Side-chain changes in a minibinder for a MerR family regulator

The target was a MerR family transcriptional regulator from Actinomycetes, or possibly one domain of it.

Target sequence: MRIGEAARASGVSARSLRYYEDEGLIVPGRFDNGFRDYCRSTIDRVLAIRSLLESGLPVRLIREALPDPADASGGAGPVDEEFLREVRAHRDRLAARIALLSEQQAALDAYLRAAPRTDPHPPLALDASVRVLPSAHEDRRTAQHR

Starting minibinder: SNEEEIAILKVLRATNQQYLRLLQARLRNNLAAGPGNPALEKDNVGIRIARTKLRKRIAAISAKIRELQ

Here is the predicted structure of the unmutated complex.
């Protein structure tokens, strides 16, 4: 199928399909006239790629994790020490990102705790005309560090 | 830690298992369409190769998870 039909069948944009090709995640076939030919199993692969990208896995791990029916030489090597090293490296990058985001959240919490309180609190308050002066008598717990 | 590595391996295994199910369904549908379509026959060759690779990966990931537990 051509790229427009492939985009409709996969639910990803034609731009995303070109991005996946450029990153080596898919290898479309070619018609005799040179247009890209997306076979049906390529669509199944696109769905798997999208799922792993949405889970936060890097392109390099995805390329190594998913065999490509359209490219018998591509993808899915053995689970060897090199692959596991890349899995551990990704875990370490995630841990560093989590630590950074946790520091940012803690800094915002500290800022808000020090800021002068204007008291309305409820996130569900659709009615701003109700009294906005209840004291915040509930103790807020800060997130505990691990 | 081993628990974090196991969790990542389980995500990878689950995705490989889901992808294997999709390819098996594709192969069944292609075979039900009957022989003599060169495009479907080419697709089926690639699907069988990909299934073999996926089965080996799923088994290897499962073995690694057992080793880490």
């Amino acid at each position: 199928m051509r790229i427009g039909e492939a985009a409709r069948a996969s639910g990803v944009s034609a731009r995303s399909l070109r991005y996946y090709e450029d990153e080596g995640l898919i290898v479309p076939g070619r018609f005799d006239n040179g247009f890209r030919d997306y076979c049906r199993s390529t669509i199944d692969r696109v769905l798997a790629i999208r799922s792993l990208l949405e889970s936060g896995l890097p392109v390099r791990l995805i390329r190594e994790a998913l065999p490509d029916p359209a490219d018998a030489s591509g993808g899915a090597g053995p689970v060897d020490e090199e692959f596991l090293r890349e899995v551990r490296a990704h875990r370490d990058r995630l841990a560093a990102r989590i630590a950074l985001l946790s520091e940012q959240q803690a800094a915002l919490d500290a800022y808000l705790r020090a800021a002068p309180r204007t008291d309305p609190h409820p996130p569900l308050a659709l009615d701003a005309s109700v009294r906005v002066l209840p004291s915040a008598h509930e103790d807020r717990r800060t997130a505990q560090h691990r | 830690s081993n628990e974090e590595e196991i969790a990542i391996l389980k995500v990878l295994r689950a995705t490989n298992q889901q992808y294997l199910r999709l390819l098996q369904a594709r192969l069944r549908n292609n075979l039900a369409a009957g022989p003599g379509n060169p495009a479907l026959e080419k697709d089926n060759v690639g699907i069988r190769i990909a299934r073999t690779k996926l089965r080996k990966r799923i088994a290897a990931i499962s073995a690694k998870i057992r080793e880490l537990q």

Nothing here was measured; every structure and every effect on binding is a prediction.

Binding-wise, the I47L variant was predicted to be greatly impaired relative to the starting design. Ile47, on the binder's second helix, had rested against the target's Ser41, whereas the leucine variant could not be placed reliably on the target. The two side chains have the same size and differ in where they branch, so shape may matter here. The starting design remained the incumbent, the design to build on and beat.

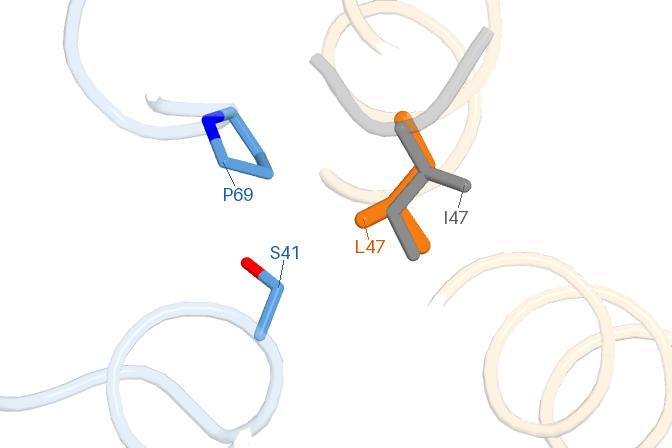
I47L laid onto the earlier design's pose, with the old side chain in gray, the new one in orange, and target residues Ser41 and Pro69 in blue. Each close-up shows one of several predicted models, with close polar atoms joined by dashes; the text follows the consensus of the predictions, so the two can differ.

Y19F was tried, and modelled binding dropped sharply. Tyr19, on the binder's first helix, had lain against the target's Asp44, Arg45, Ala48, Leu66 and Pro67, with a hydrogen bond to the Pro67 backbone. Phenylalanine keeps the ring and lacks only the hydroxyl, yet no dependable bound arrangement emerged. This partly polar site seemed to prefer a ring with a polar tip.

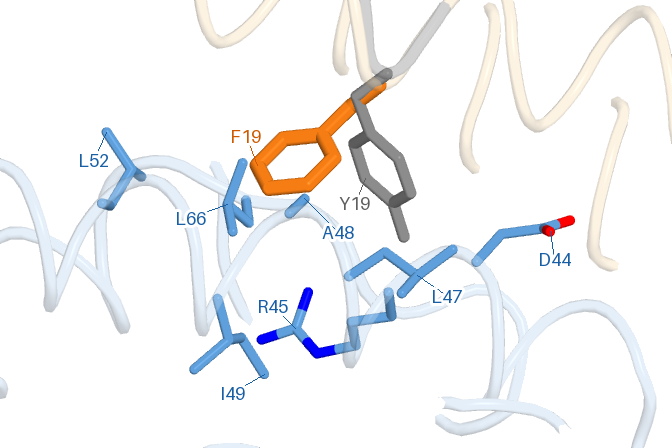
Y19F laid onto the earlier design's pose, among target residues including Asp44, Arg45, Ala48 and Leu66.

If Y19D were made, binding would be expected to suffer severely. The model found no convincing placement for this variant. Aspartate is probably too short to cover the surface that tyrosine did, and it would bring a negative charge near the target's Asp44. Taken with the phenylalanine result, this suggested that neither a ring nor polarity alone was enough, and the binder kept Tyr19.

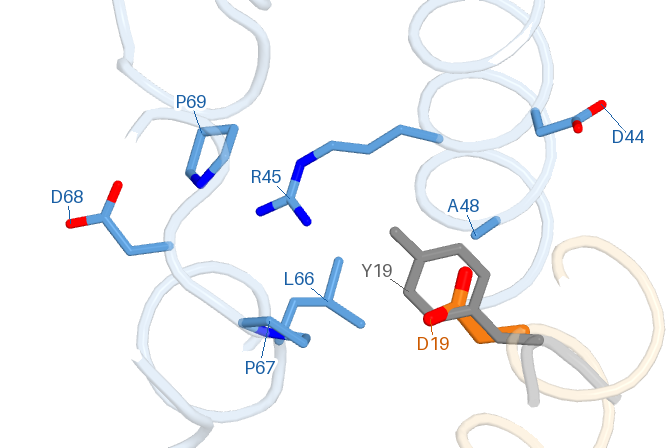
Y19D with nearby target residues, including Asp44, Arg45, Ala48 and Pro67.

In predicted binding, the L22Y variant was badly impaired. Leu22, on the binder's first helix, had leaned on the target's Asp44, and with tyrosine the structure of the complex became uncertain. The larger, stiffer side chain may not have fitted, though there were no trustworthy new contacts to confirm that.

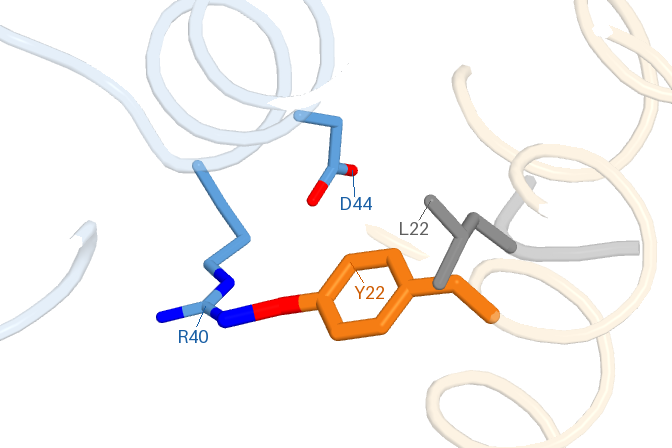
L22Y beside the target's Arg40 and Asp44.

With R57M, modelled binding rose sharply. Arg57, on the binder's second helix, had touched the target's Ala65 and Val79 and hydrogen-bonded to the backbones of Ala65 and Gly77. Methionine kept just the contact with Ala65. A plausible reading is that this largely nonpolar patch preferred an uncharged side chain, since taking water away from a charge can cost more than hydrogen bonds repay.

Contacts also shifted farther off. The binder's Leu23 and Leu40 met the target's Asp44 and Arg40 respectively, and binder Asp43 gained a hydrogen bond to the backbone of target Ser41. Leu23 left the target's Pro69, while binder Tyr19 lost its contact with target Leu66 and its hydrogen bond to Pro67, so that particular bond was apparently dispensable. The R57M variant became the incumbent.

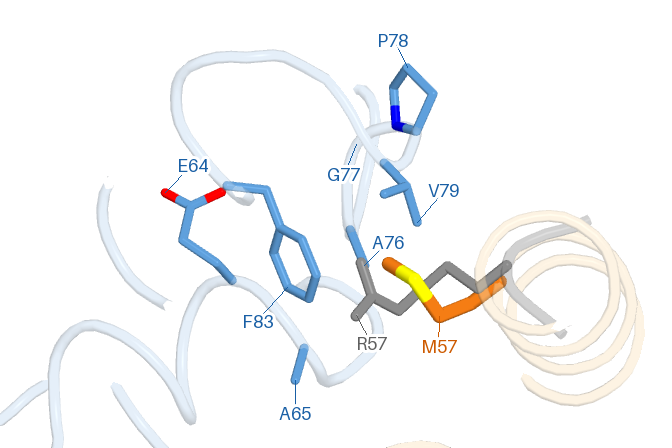
R57M among target residues including Ala65, Gly77, Pro78 and Val79.

Adding I47Q to this incumbent would, by prediction, seriously compromise binding. Glutamine still reached the target's Ser41, as isoleucine had, but the contacts just gained by the binder's Leu23, Leu40 and Asp43 disappeared, and binder Arg26 sat close to the like charge of target Arg40. Since leucine had also fared poorly, isoleucine's compact, nonpolar shape, branched close to the backbone, may have helped seat this end of the binder.

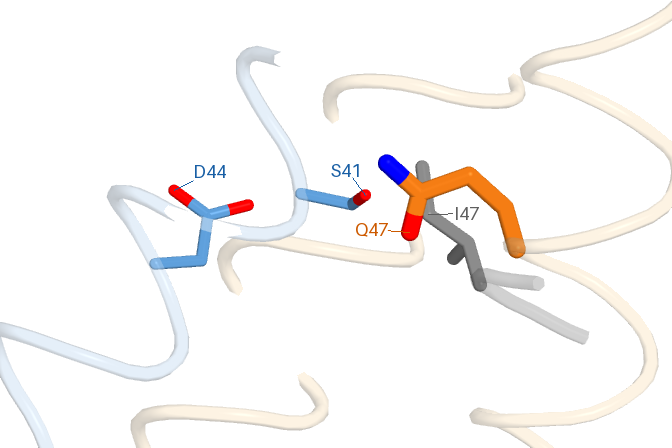
I47Q next to the target's Ser41 and Asp44.

The R26Y variant was heavily impaired in computed binding. Arg26, on the binder's first helix, had lain along the target's Arg40 and formed a salt bridge with its Asp44. Tyrosine yielded no reliable complex. It cannot supply a positive partner for that aspartate, which is a likely reason for the loss.

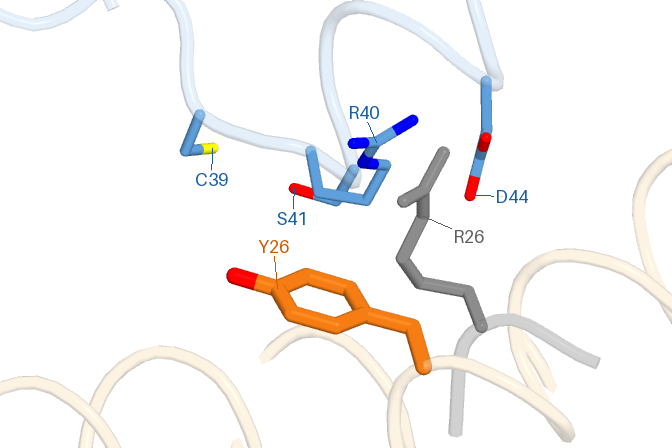
R26Y with target residues Cys39, Arg40, Ser41 and Asp44.

K53I was tried, and binding fell steeply in the model. Lys53, on the binder's second helix, had rested on Pro67 in a target loop, and the isoleucine variant had no well-defined bound position. A long, flexible side chain with a charged tip may suit this loop, with its backbone carbonyls and aspartates, better than a short, greasy one.

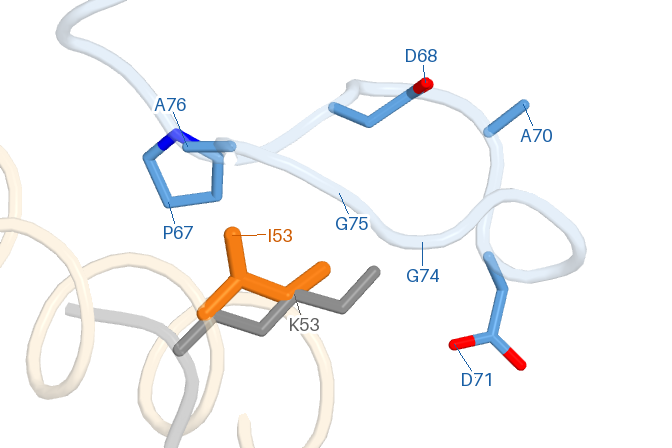
K53I laid onto the earlier design's pose, near target residues including Pro67, Asp68, Ala70 and Asp71.

If E5D were made, binding would be expected to improve. Glu5, early in the binder's first helix, had touched the target's Val87, Arg88 and Arg91 and formed salt bridges with the arginines. The shorter aspartate kept the bridge to Arg88 and settled against target Leu84, although it came near the like charge of target Glu81.

The binder's Glu4 took over the pairing with Arg91, and its Lys53 hydrogen-bonded to the backbone of target Asp68, while binder Leu40 lost touch with target Arg40. Sharing the arginines between neighboring acids may have outweighed the drawbacks. E5D+R57M became the incumbent.

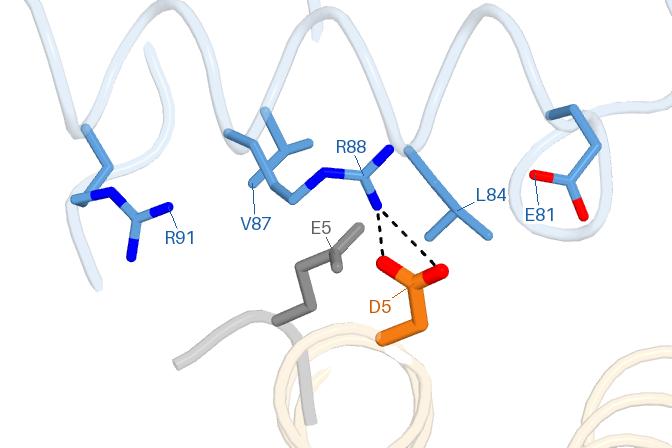
E5D with the target's Glu81, Leu84, Val87, Arg88 and Arg91.

Binding-wise, the D43E variant was predicted to be essentially unchanged. Asp43, on the binder's second helix, had hydrogen-bonded to the side chain and backbone of target Ser41. Glutamate preserved those bonds and also reached the target's Cys39 and Arg40 backbone. However, binder Arg26 lost its own bond to that backbone and its contact with Ser41, and binder Leu23 left target Asp44. Gains and losses seemed to cancel, and the change was not kept.

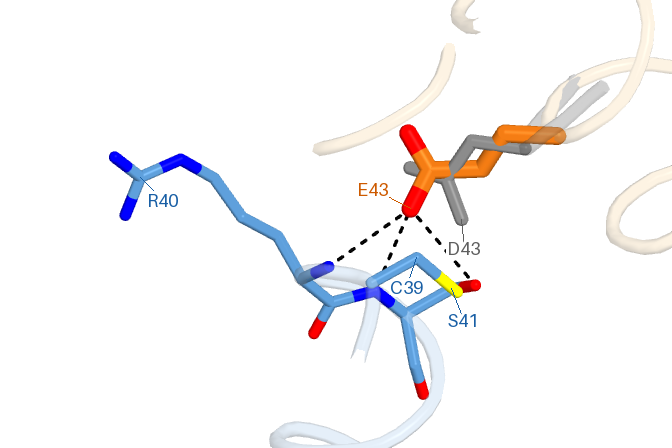
D43E beside target residues Cys39, Arg40 and Ser41.

With L12V, binding rose according to the model. Leu12, on the binder's first helix, had sat against the target's Pro78 and Phe83. Valine retained these contacts and added Ala65. Elsewhere, binder Glu4 met target Arg88, binder Leu9 met target Pro78, and binder Thr15 formed a hydrogen bond with target Ser51. The smaller side chain may have let the helix settle more snugly. The incumbent was now E5D+L12V+R57M.

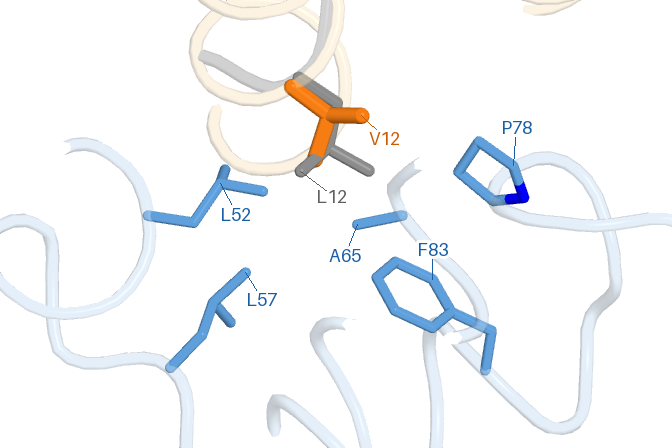
L12V among the target's Leu52, Leu57, Ala65, Pro78 and Phe83.

Making L23Y would be expected to weaken binding greatly. Leu23, on the binder's first helix, had pressed against target Asp44, whereas tyrosine only grazed Ser41. The binder's Arg26 lost its close packing with Ser41 and Asp44, though it gained a hydrogen bond to Ser41, and binder Tyr19 regained target Leu66. The bulky ring appeared to disturb its neighbors while offering little contact of its own.

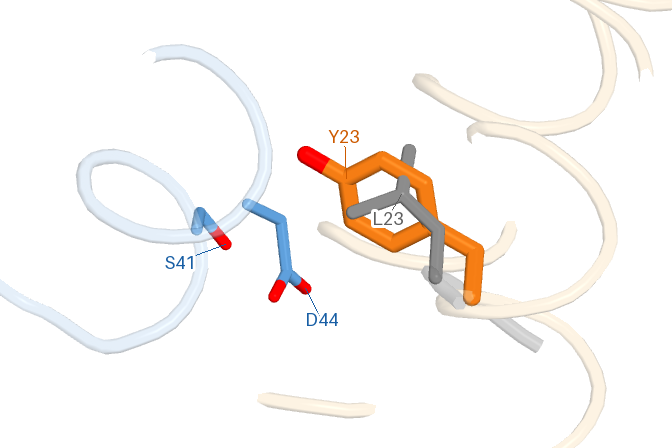
L23Y near target residues Ser41 and Asp44.

The L40Y variant was about level with the incumbent in predicted binding. Leu40, on the binder's second helix, was back against the target's Arg40 in the incumbent, and tyrosine made only glancing contact there. Binder Lys53 also lost a hydrogen bond to the backbone of target Ala70. Neither interaction seemed to count for much, and leucine stayed.

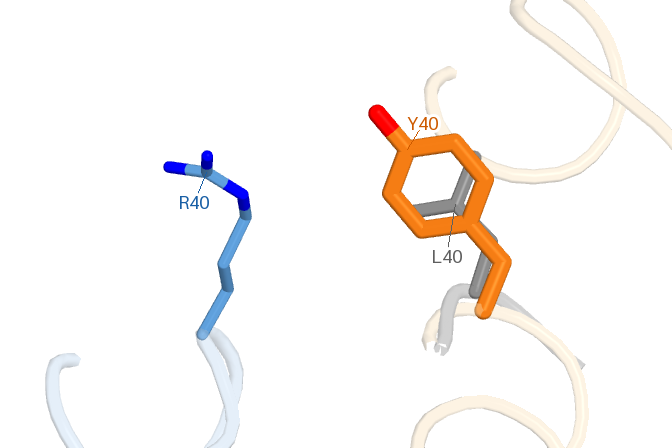
L40Y alongside the target's Arg40.

L9K was tried, and computed binding dropped a long way. Leu9, on the binder's first helix, had nestled among the target's Pro78, Val79 and Leu84. Lysine held on to Val79 alone, adding a hydrogen bond to its backbone. The binder's Glu4, Val12 and Thr15 also lost their respective links to target Arg88, Pro78 and Ser51. A new hydrogen bond was apparently poor compensation for a well-fitted hydrophobic side chain.

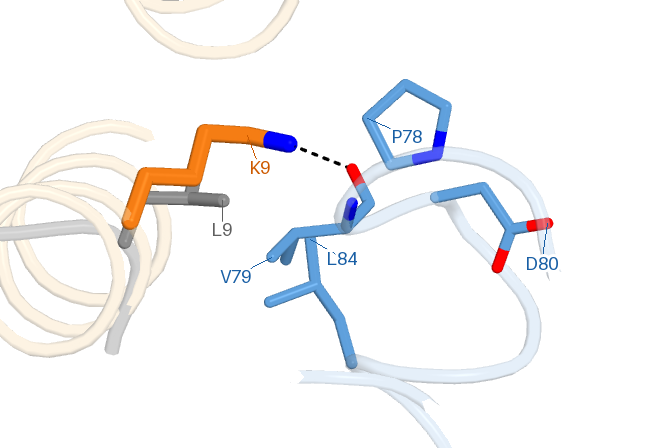
L9K with target residues Pro78, Val79, Asp80 and Leu84.

If M57Q were made, predicted binding would be largely untouched. In the incumbent, the binder's Met57 lay against the target's Leu66, Pro67 and Pro78. Glutamine kept the proline contacts and hydrogen-bonded to the backbone of target Ala65. A neutral polar side chain of similar length thus served about as well, suggesting that arginine's drawback had been its charge or size. Methionine was retained.

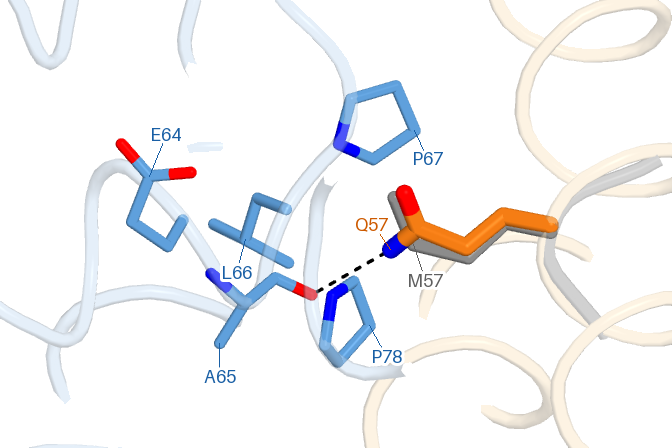
M57Q among target residues including Ala65, Leu66, Pro67 and Pro78.

In modelled binding, the V11T variant was practically unchanged. Val11, on the binder's first helix, only brushed the target's Ser55, and the similarly shaped threonine did the same. A hydroxyl at the rim of the interface seemed to make little difference, and the incumbent stood.

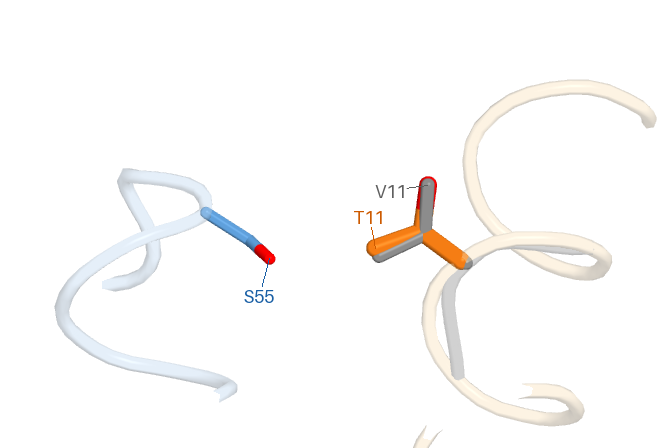
V11T next to the target's Ser55.

With I49N, binding held about steady in the model. Ile49, on the binder's second helix, had made marginal contact with target Asp71, and asparagine had no lasting partner on the target. The bond from binder Lys53 to the backbone of target Ala70 was lost, again at little apparent cost. Position 49 looked peripheral, and the change was not carried forward.

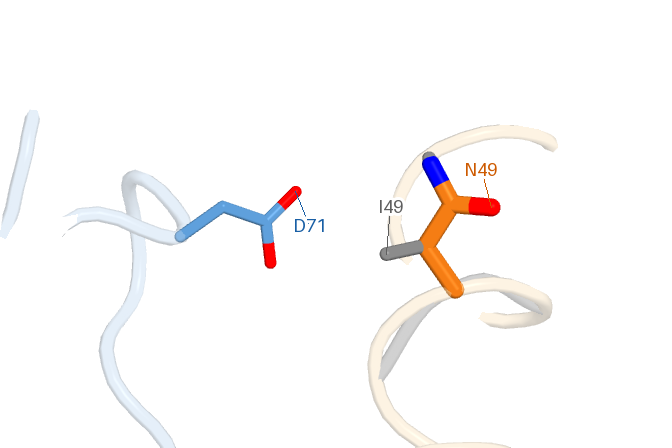
I49N near the target's Asp71.

If D43E were made with Val12 now in the binder, binding would be expected to stay much the same. Glutamate kept aspartate's hydrogen bonds to target Ser41 and again reached Cys39 and the Arg40 backbone. Binder Arg26 lost its bond to that backbone and its packing against target Ser41 and Asp44, and sat near the positive charge of Arg40. The longer acid seemed to compete with Arg26 for the same stretch of target, and aspartate stayed.

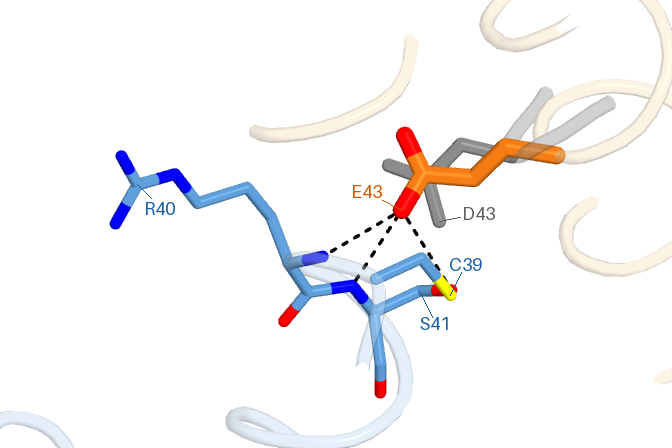
D43E with the target's Cys39, Arg40 and Ser41.

Binding-wise, the V12F variant was predicted to be impaired. Phenylalanine kept valine's contacts with the target's Ala65, Pro78 and Phe83 and extended to its Leu52, Leu57 and Val87. But binder Thr15 lost its contact with target Ala48 and its hydrogen bond to Ser51, while binder Lys53 traded its bond to target Ala70 for a contact with Ala72. The ring may have propped the helix away from the target, which would fit valine's advantage over leucine too.

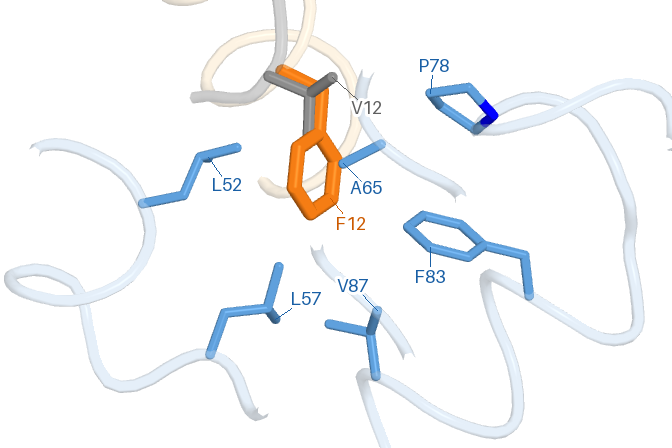
V12F among target residues Leu52, Leu57, Ala65, Pro78, Phe83 and Val87.

The best design overall was E5D+L12V+R57M. Its predicted binding was far better than that of the starting design, and its interface was modelled with confidence.

Final minibinder: SNEEDIAILKVVRATNQQYLRLLQARLRNNLAAGPGNPALEKDNVGIRIARTKLRKMIAAISAKIRELQ

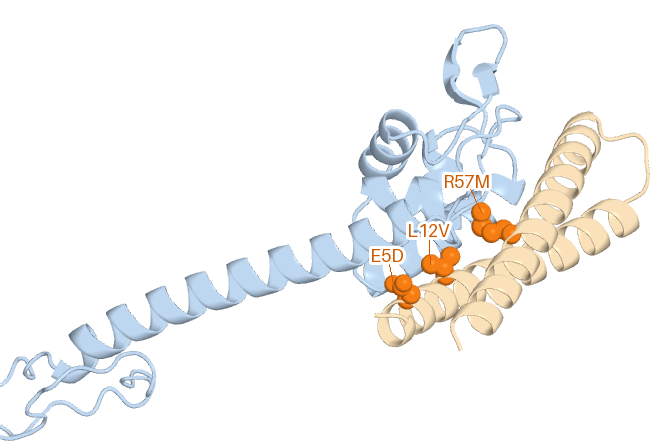
The whole final complex, with the target in pale blue, the binder in pale orange, and the side chains changed by E5D+L12V+R57M as orange spheres.

Around the target's Arg40, Ser41, Asp44 and Ala48, the predictions favor a closely fitted group of binder residues: tyrosine at 19, with both ring and hydroxyl, leucines at 22 and 23, arginine at 26 to pair with Asp44, and isoleucine at 47. Either aspartate or glutamate at binder position 43 can hydrogen-bond to Ser41. Along the target loop around Pro67, they favor lysine at binder position 53 and a flexible, uncharged side chain, methionine or glutamine, at 57.

At the target's hydrophobic patch around Pro78, Phe83 and Leu84, the predictions favor leucine at binder position 9 and a small nonpolar valine at 12, with a short acid at 5 facing target Arg88. Binder positions 11, 40 and 49 each tolerated the one substitution tried. The things to avoid, by these predictions, are tyrosine at binder positions 22, 23 or 26, extra bulk at 12, lysine at 9, isoleucine at 53, arginine at 57, and even conservative swaps at 19 and 47. Above all, they favor side chains that fit without costing their neighbors contact with the target.